# Nanobody changes against a DUF6894 family protein

The target is a DUF6894 family protein from Novosphingobium sp. G106.

Target sequence: MPQYFFNLYNDITAIDDDGSEWADDAAALEQVVLAAREVTSARVLAGHIDLKHHIIVLAENGQTVGTVAFGDAVTVIK

Starting nanobody, numbered sequentially along the chain: QVQLVESGGGSVQAGGSLRLSCAASGSIYSIKTMAWFRQAPGKGREGVAVIGSSTNYADAVKGRFTISQDNAKNTLYLQMNSLKPEDTAMYYCAASDEPYSLLGFGLKQLYDYWGQGTQVTVSS

Modelled complex:
């Protein structure tokens, strides 16, 4: 299975050195959407949210597959 | 403010089993994610298993290692079965105040607290 790297840009910058295997680009991006929702839910419990924080998905060759902003992972309804 | 102390390391022959423990103390109720990392000689530290709201494993250990917690004693475990010489490494316990269980695998910078490690040696 192809290998992907998930680099987190939240309150900190965390670079994924190890990577993980996913069936394709779509599967890797879906995992990142779920991960962004996990972090966002904890931030909401703490009383805040920064929708501009994001995760960048890289393929094994270093090419950017996509960027998932926390605001893209959720729908905010006023 | 969190201390992590690993134990249970040792030497075994290939095919053997070990159970690692990580005792957490201090301000432990804020911890949302715990993980095991390992570092072989001459290599970088790599993720082994993570537990939080979900559980994930490195491909190299899937089906052989099991991460678990004893919430009553605030202890993290790693049951290592069918050990191979390639599993020889220093094993580290790590913890984070954030719920990174869906991302925390392999992302060392997400962990604020680290143990000092326990050596696992698997001979052929």
């Amino acid at each position: 299975m192809p290998q992907y790297f998930f680099n987190l840009y939240n309150d900190i910058t965390a670079i994924d050195d190890d990577g993980s295997e996913w069936a394709d680009d779509a599967a890797a991006l879906e995992q990142v959407v779920l991960a962004a929702r996990e972090v966002t839910s904890a931030r909401v419990l703490a009383g805040h949210i920064d929708l501009k924080h994001h995760i960048i998905v890289l393929a094994e060759n270093g090419q950017t597959v996509g960027t998932v902003a926390f605001g893209d992972a959720v729908t905010v309804i006023k | 403010q969190v201390q992590l102390v690993e134990s249970g390391g040792g030497s075994v022959q290939a095919g053997g089993s070990l159970r690692l423990s990580c005792a957490a103390s201090g301000s432990i109720y804020s911890i949302k994610t715990m993980a095991w990392f390992r570092q072989a000689p001459g290599k970088g530290r790599e993720g082994v298993a993570v537990i939080g709201s979900s559980t994930n494993y490195a491909d190299a250990v899937k089906g052989r290692f099991t991460i678990s917690q004893d919430n009553a004693k605030n202890t993290l475990y790693l049951q290592m079965n069918s050990l191979k010489p390639e599993d020889t490494a220093m094993y580290y316990c790590a913890a984070s105040d954030e719920p990174y269980s869906l991302l925390g695998f392999g992302l060392k910078q997400l962990y604020d607290y680290w143990g000092q490690g326990t050596q696992v040696t698997v001979s052929s």

Every structure and effect here is predicted, and none comes from a binding measurement.

## 1. D59K+L110K

Does D59K+L110K strengthen predicted binding to the target? No, predicted binding gets weaker. In the parent, the best design so far, CDR2 Asp59 lies near the like-charged target Glu21, while CDR3 Leu110 rests against target Ile12 and Ala14. The mutant has no reliable pose. Lysine should suit Glu21, so the likelier cost is charging the hydrophobic contact at 110.

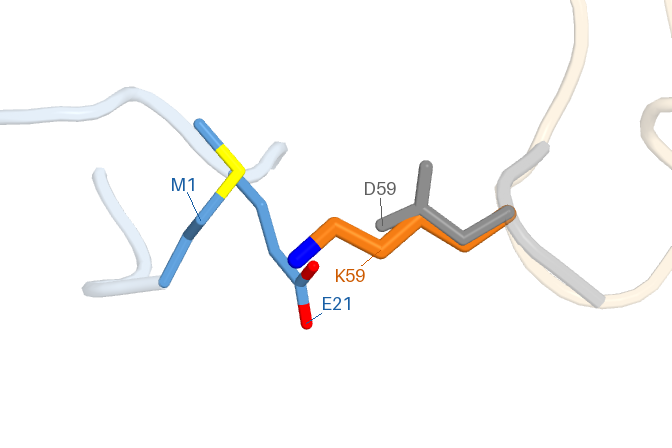
D59K overlaid on the parent's pose near target Met1 and Glu21, with the old side chain gray, the new one orange and target residues blue. Each close-up shows one of several predicted models, with close polar atoms joined by dashes; a bond that most other predictions lack is treated as absent in the text.

## 2. Y100K+L102H

What is the expected effect of Y100K+L102H? It is expected to diminish binding. In the parent's CDR3, Tyr100 covers target Leu8 and Val39. Leu102 lies against target Leu34, Ala35 and Glu38, and its backbone hydrogen-bonds to Gln31 and Glu38. The mutant cannot be placed confidently, perhaps because lysine and histidine fit these largely nonpolar surfaces poorly.

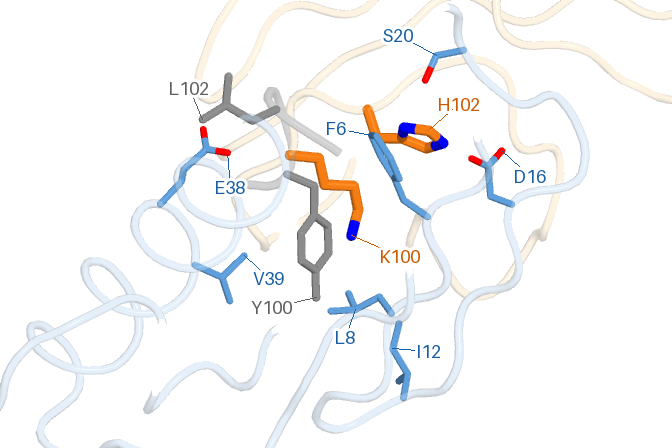
Y100K+L102H overlaid on the parent's pose near target Leu8, Glu38 and Val39.

## 3. S101F+L107F

Does computed binding rise after S101F+L107F? No, it is predicted to fall. The parent's Ser101 hydrogen-bonds to target Glu38 through both backbone and side chain, and Leu107 leans on target Asp16. Phenylalanine lacks serine's hydroxyl and adds bulk at both sites, but without a dependable pose the cause stays open.

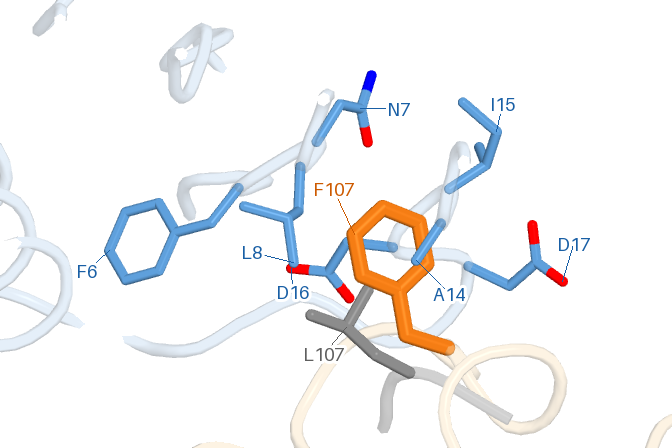
L107F overlaid on the parent's pose near target Phe6, Ala14 and Asp16.

## 4. Y100F+G106Y

Is Y100F+G106Y expected to bind more weakly than the parent, or more strongly? Probably neither, as the two are predicted to be roughly equal. Phe100 keeps the ring that meets target Leu8 and Val39 in the parent. Tyr106 replaces a CDR3 glycine that only grazes target Asp16, Asp17 and Asp18. The pose is uncertain, so contacts cannot explain the tie. The parent stays.

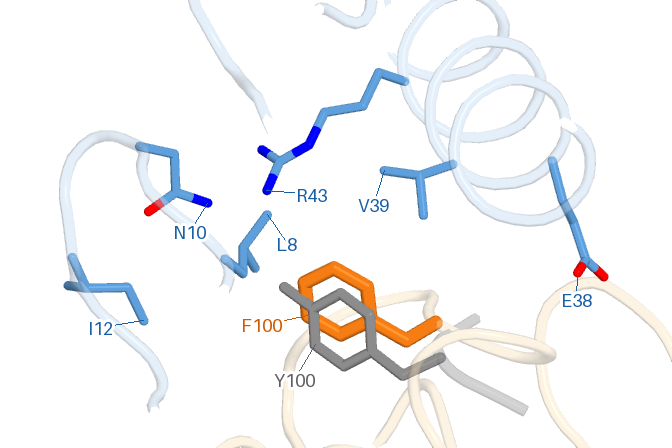
Y100F near target Leu8, Ile12 and Val39.

## 5. L102N+L107F

Does L102N+L107F bring about stronger predicted binding than the parent's? No, computed binding weakens, and no trustworthy pose emerges. Asparagine offers less nonpolar surface than Leu102 for target Leu34 and Ala35, which may matter. Phenylalanine again replaces Leu107 beside target Asp16, so either change could be responsible.

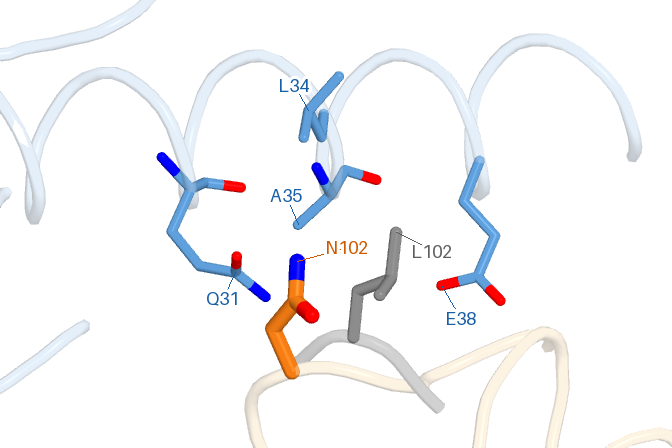
L102N overlaid on the parent's pose near target Gln31, Leu34, Ala35 and Glu38.

## 6. L102P+G106S

Is L102P+G106S predicted to strengthen binding? No, modelled binding gets weaker. Proline has no backbone NH, so it could disrupt the hydrogen bonding of the parent's Leu102 to the target helix. Ser106 may also restrict the loop near target Asp18. Both ideas are tentative because the mutant's placement is unresolved.

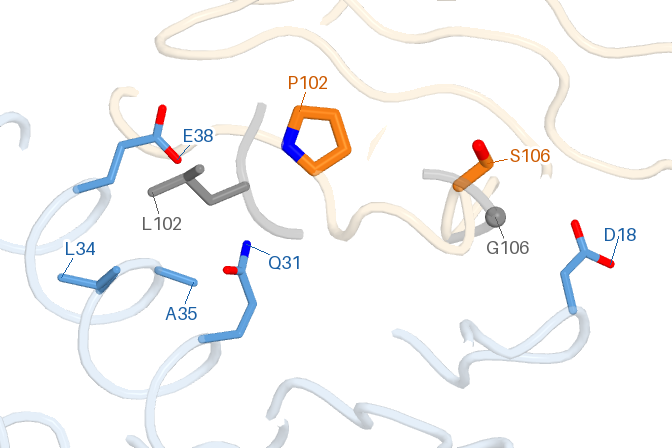
L102P+G106S overlaid on the parent's pose near target Asp18, Gln31 and Glu38.

## 7. P99D+L107F

What is P99D+L107F predicted to do to binding? It is expected to diminish it. Aspartate replaces CDR3 Pro99, which touches target Ala42, and no convincing pose results. Every mutant so far with Phe107 in place of the leucine beside target Asp16 fares worse. That casts suspicion on the phenylalanine, though it is never tested alone.

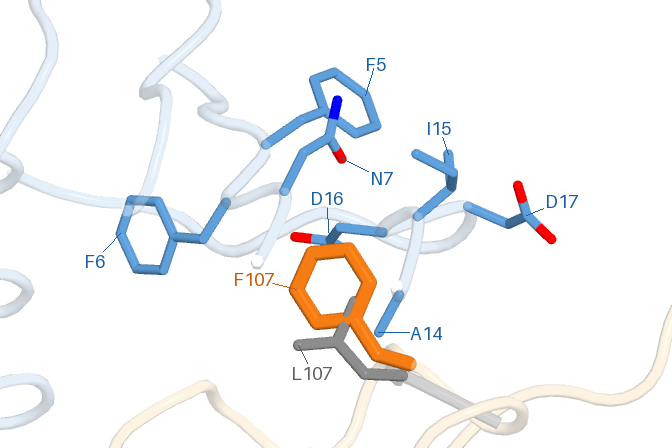
L107F overlaid on the parent's pose near target Phe6, Ile15 and Asp16.

## 8. D59R+L102R

Does modelled binding rise after D59R+L102R? Yes, it is predicted to rise, and this mutant becomes the parent. Where Asp59 faced a like charge, Arg59 forms a salt bridge with target Glu21 and lies against Gln3. Arg102 packs along target Gln31, Leu34 and Ala35 and forms a salt bridge with Glu38. It seems to supply a long nonpolar stem and a charged tip together, which histidine, asparagine and proline cannot.

The binder's Lys62 also pairs with Glu21. These gains apparently outweigh the loss of Ser101's hydrogen bonds to Glu38 and a new approach of binder Glu46 to target Asp18.

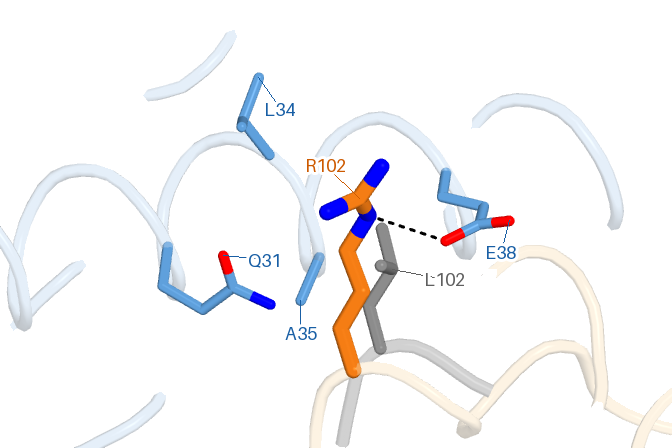
L102R beside target Gln31, Leu34, Ala35 and Glu38.

## 9. Y100I+L107W

Is Y100I+L107W expected to bind more weakly or more strongly than the new parent? More strongly, the prediction suggests, and both changes are kept. Ile100 gives up the tyrosine's contact with target Leu8 and only brushes Val39. Leu107 lay along target Ala14, Ile15 and Asp16, whereas Trp107 reaches Leu8, Ala14 and Ile55 and hydrogen-bonds to the backbone of Phe6. The indole offers a broad surface and an NH donor that phenylalanine lacks, making it the likelier source of the gain. Binder Lys108 also gains a salt bridge with target Asp18.

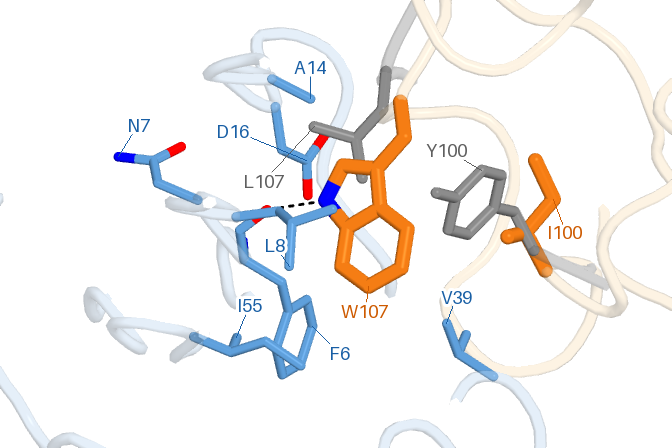
Y100I+L107W among target Phe6, Leu8, Ala14, Val39 and Ile55.

## 10. P99E+L103I

Does P99E+L103I bring about stronger computed binding than the parent's? Yes, stronger binding is predicted, and the pair is carried forward. CDR3 Ile103 retains the leucine's contacts with target Phe6, Val32 and Ala35 and trades Gln31 for Trp22, so its branched shape may fit this hydrophobic pocket better. Glu99 loses proline's contacts with target Val39 and Ala42 and sits against the like-charged Glu38. Binder Glu98 also loses its salt bridge with target Arg43. The contacts thus explain the gain only in part.

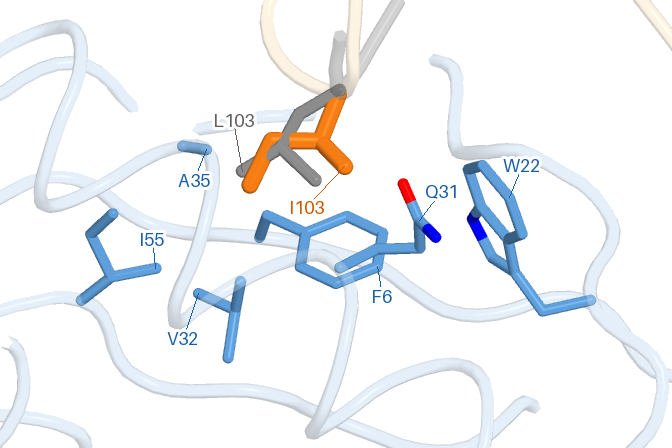
L103I among target Phe6, Trp22, Val32 and Ala35.

## 11. G106A+L110N

Is G106A+L110N expected to strengthen binding? No, predicted binding gets much weaker, with no credible pose. The parent's Gly106 skims target Ile15, Asp16 and Asp18, and Leu110 now covers target Leu8 and Ile12. Asparagine is a poor match for that hydrophobic patch, and alanine may crowd the remodelled loop.

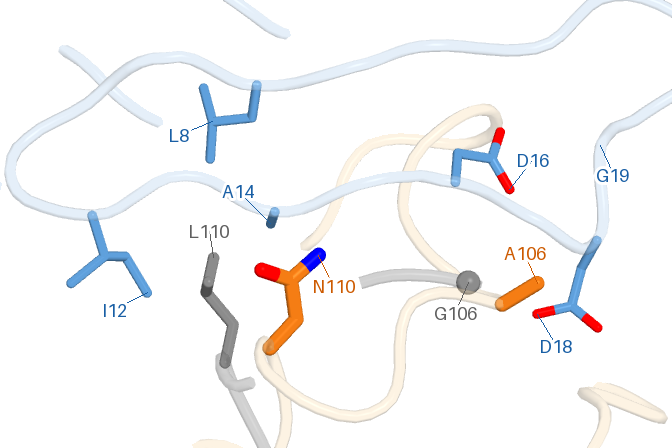
G106A+L110N overlaid on the parent's pose near target Leu8, Ile12, Asp16 and Asp18.

## 12. G106D+Q109R

What is the expected effect of G106D+Q109R? It is expected to diminish binding sharply. Aspartate at 106 would bring negative charge toward target Asp16 and Asp18. Arginine replaces CDR3 Gln109, which rests on the nonpolar target Ile12. Repulsion is plausible, but the pose is too uncertain to confirm it.

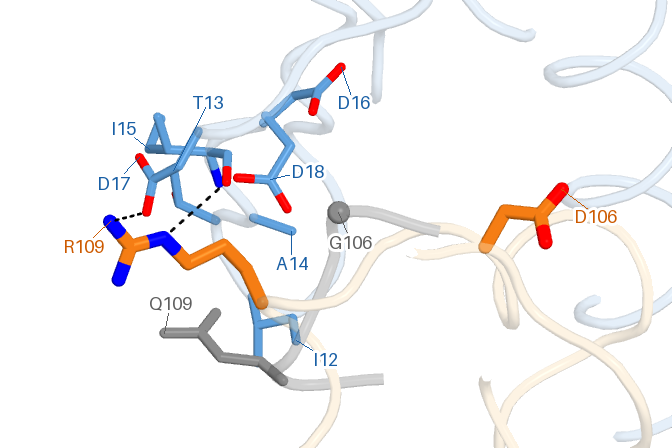
G106D+Q109R near target Ile12, Asp16 and Asp18.

## 13. G106Q+L110S

Does computed binding rise after G106Q+L110S? No, it is predicted to fall steeply, and the mutant lacks a settled pose. Glutamine adds bulk beside target Asp16 and Asp18, while serine is probably too small and polar to cover target Leu8 and Ile12 as Leu110 does.

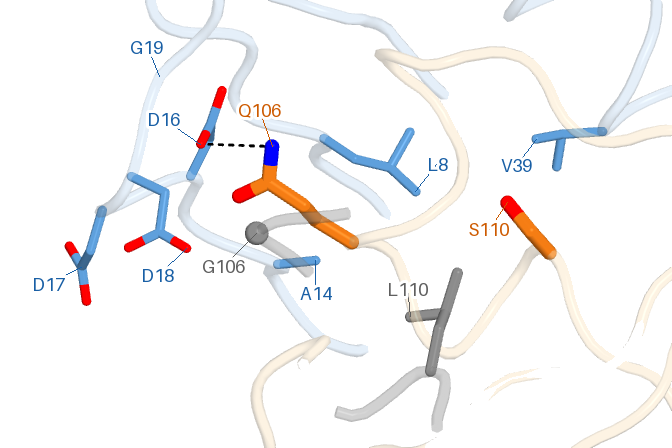
G106Q+L110S near target Leu8, Asp16 and Asp18.

## 14. F105Y+G106Y

Is F105Y+G106Y predicted to bind more weakly or more strongly than the parent? Much more weakly, by the prediction, and no reliable pose is found. Tyr105 adds a hydroxyl to a CDR3 ring that lies against target Asp18, and Tyr106 adds a whole ring next door. Mutant 4 carried Tyr106 without a net loss, so any harm from it probably depends on the surrounding loop.

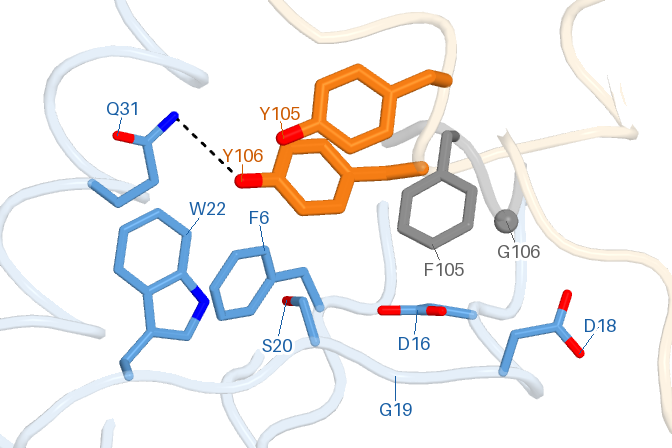
F105Y+G106Y near target Asp16, Asp18 and Trp22.

## 15. I103L+G106R

Does I103L+G106R bring about stronger predicted binding than the parent's? No, modelled binding weakens greatly. Arg106 touches target Phe6 and forms a salt bridge with Asp16, but the binder shifts. Residue 103 leaves the pocket of target Phe6, Trp22, Val32 and Ala35 for Glu38 and Val39, and framework Gly47 loses its backbone hydrogen bond to target Asp18. New salt bridges, including binder Glu98 with target Arg43, apparently cannot repay those losses.

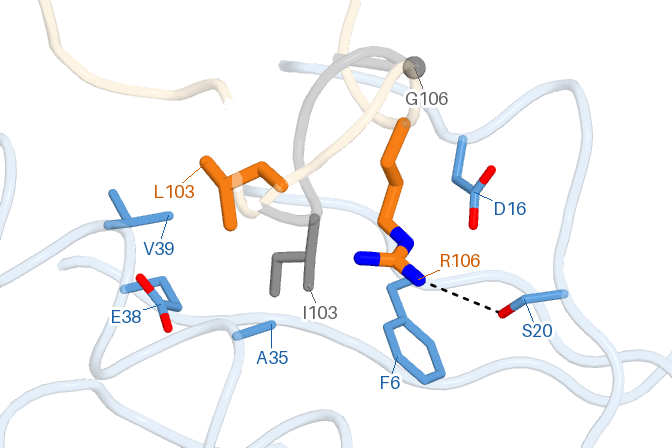
I103L+G106R near target Phe6, Asp16, Glu38 and Val39, with the parent overlaid on the new pose.

## 16. I103L+W107F

Does I103L+W107F strengthen modelled binding? No, predicted binding gets far weaker. Leu103 stays in the pocket but exchanges target Trp22 for Gln31. Phe107 keeps only target Leu8, losing Ala14, Asp16, Val39 and the hydrogen bond to Phe6. Binder Arg59 also loses target Gln3 and its salt bridge with Glu60, though binder Glu98 regains Arg43. The missing indole looks costly, but the two changes cannot be separated.

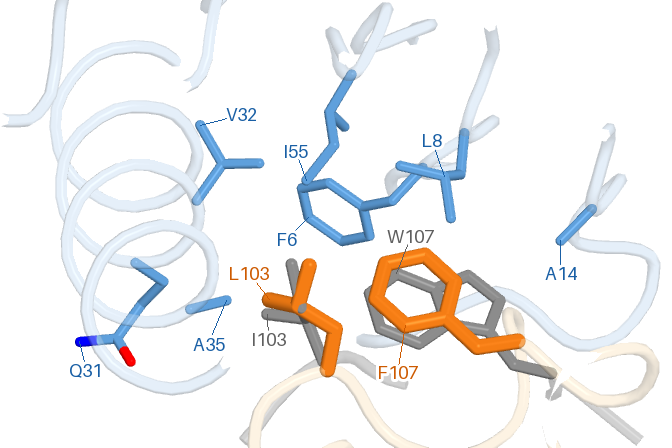
I103L+W107F among target Phe6, Leu8, Ala14, Val32 and Ala35.

## What the target wants

The best design is mutant 10, which carries D59R+P99E+Y100I+L102R+L103I+L107W. It is predicted to bind far better than the start, with moderate confidence in the interface.

Its sequence: QVQLVESGGGSVQAGGSLRLSCAASGSIYSIKTMAWFRQAPGKGREGVAVIGSSTNYARAVKGRFTISQDNAKNTLYLQMNSLKPEDTAMYYCAASDEEISRIGFGWKQLYDYWGQGTQVTVSS

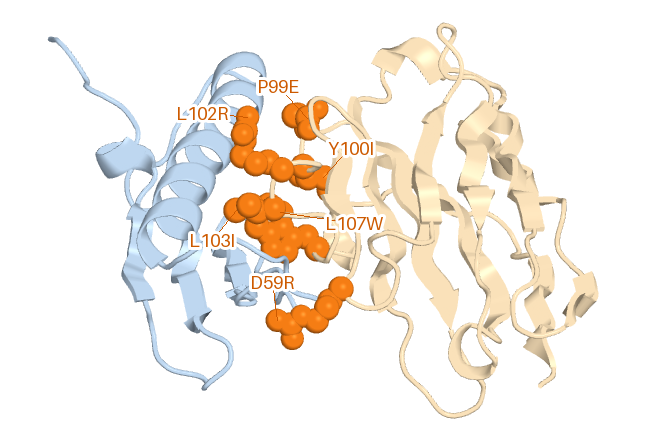
The final complex, with the target pale blue, the binder pale orange and side chains that differ from the start as orange spheres.

Since all changes come in pairs, each preference is an inference. The predictions favor a hydrophobic CDR3 core: isoleucine at 103 for the target's Phe6 and Trp22 pocket, tryptophan at 107 to cover target Leu8 and bond to the Phe6 backbone, and leucine at 110 for target Leu8 and Ile12. Around that core they favor positive charge, with binder Arg59 and Lys62 at target Glu21, Arg102 at Glu38, and Lys108 at Asp18.

They disfavor polar or charged residues at 110, phenylalanine at 107, and histidine, asparagine or proline at 102. Once the core is in place, they favor keeping glycine at 106, since every mutant that then replaces it is predicted to bind far more weakly.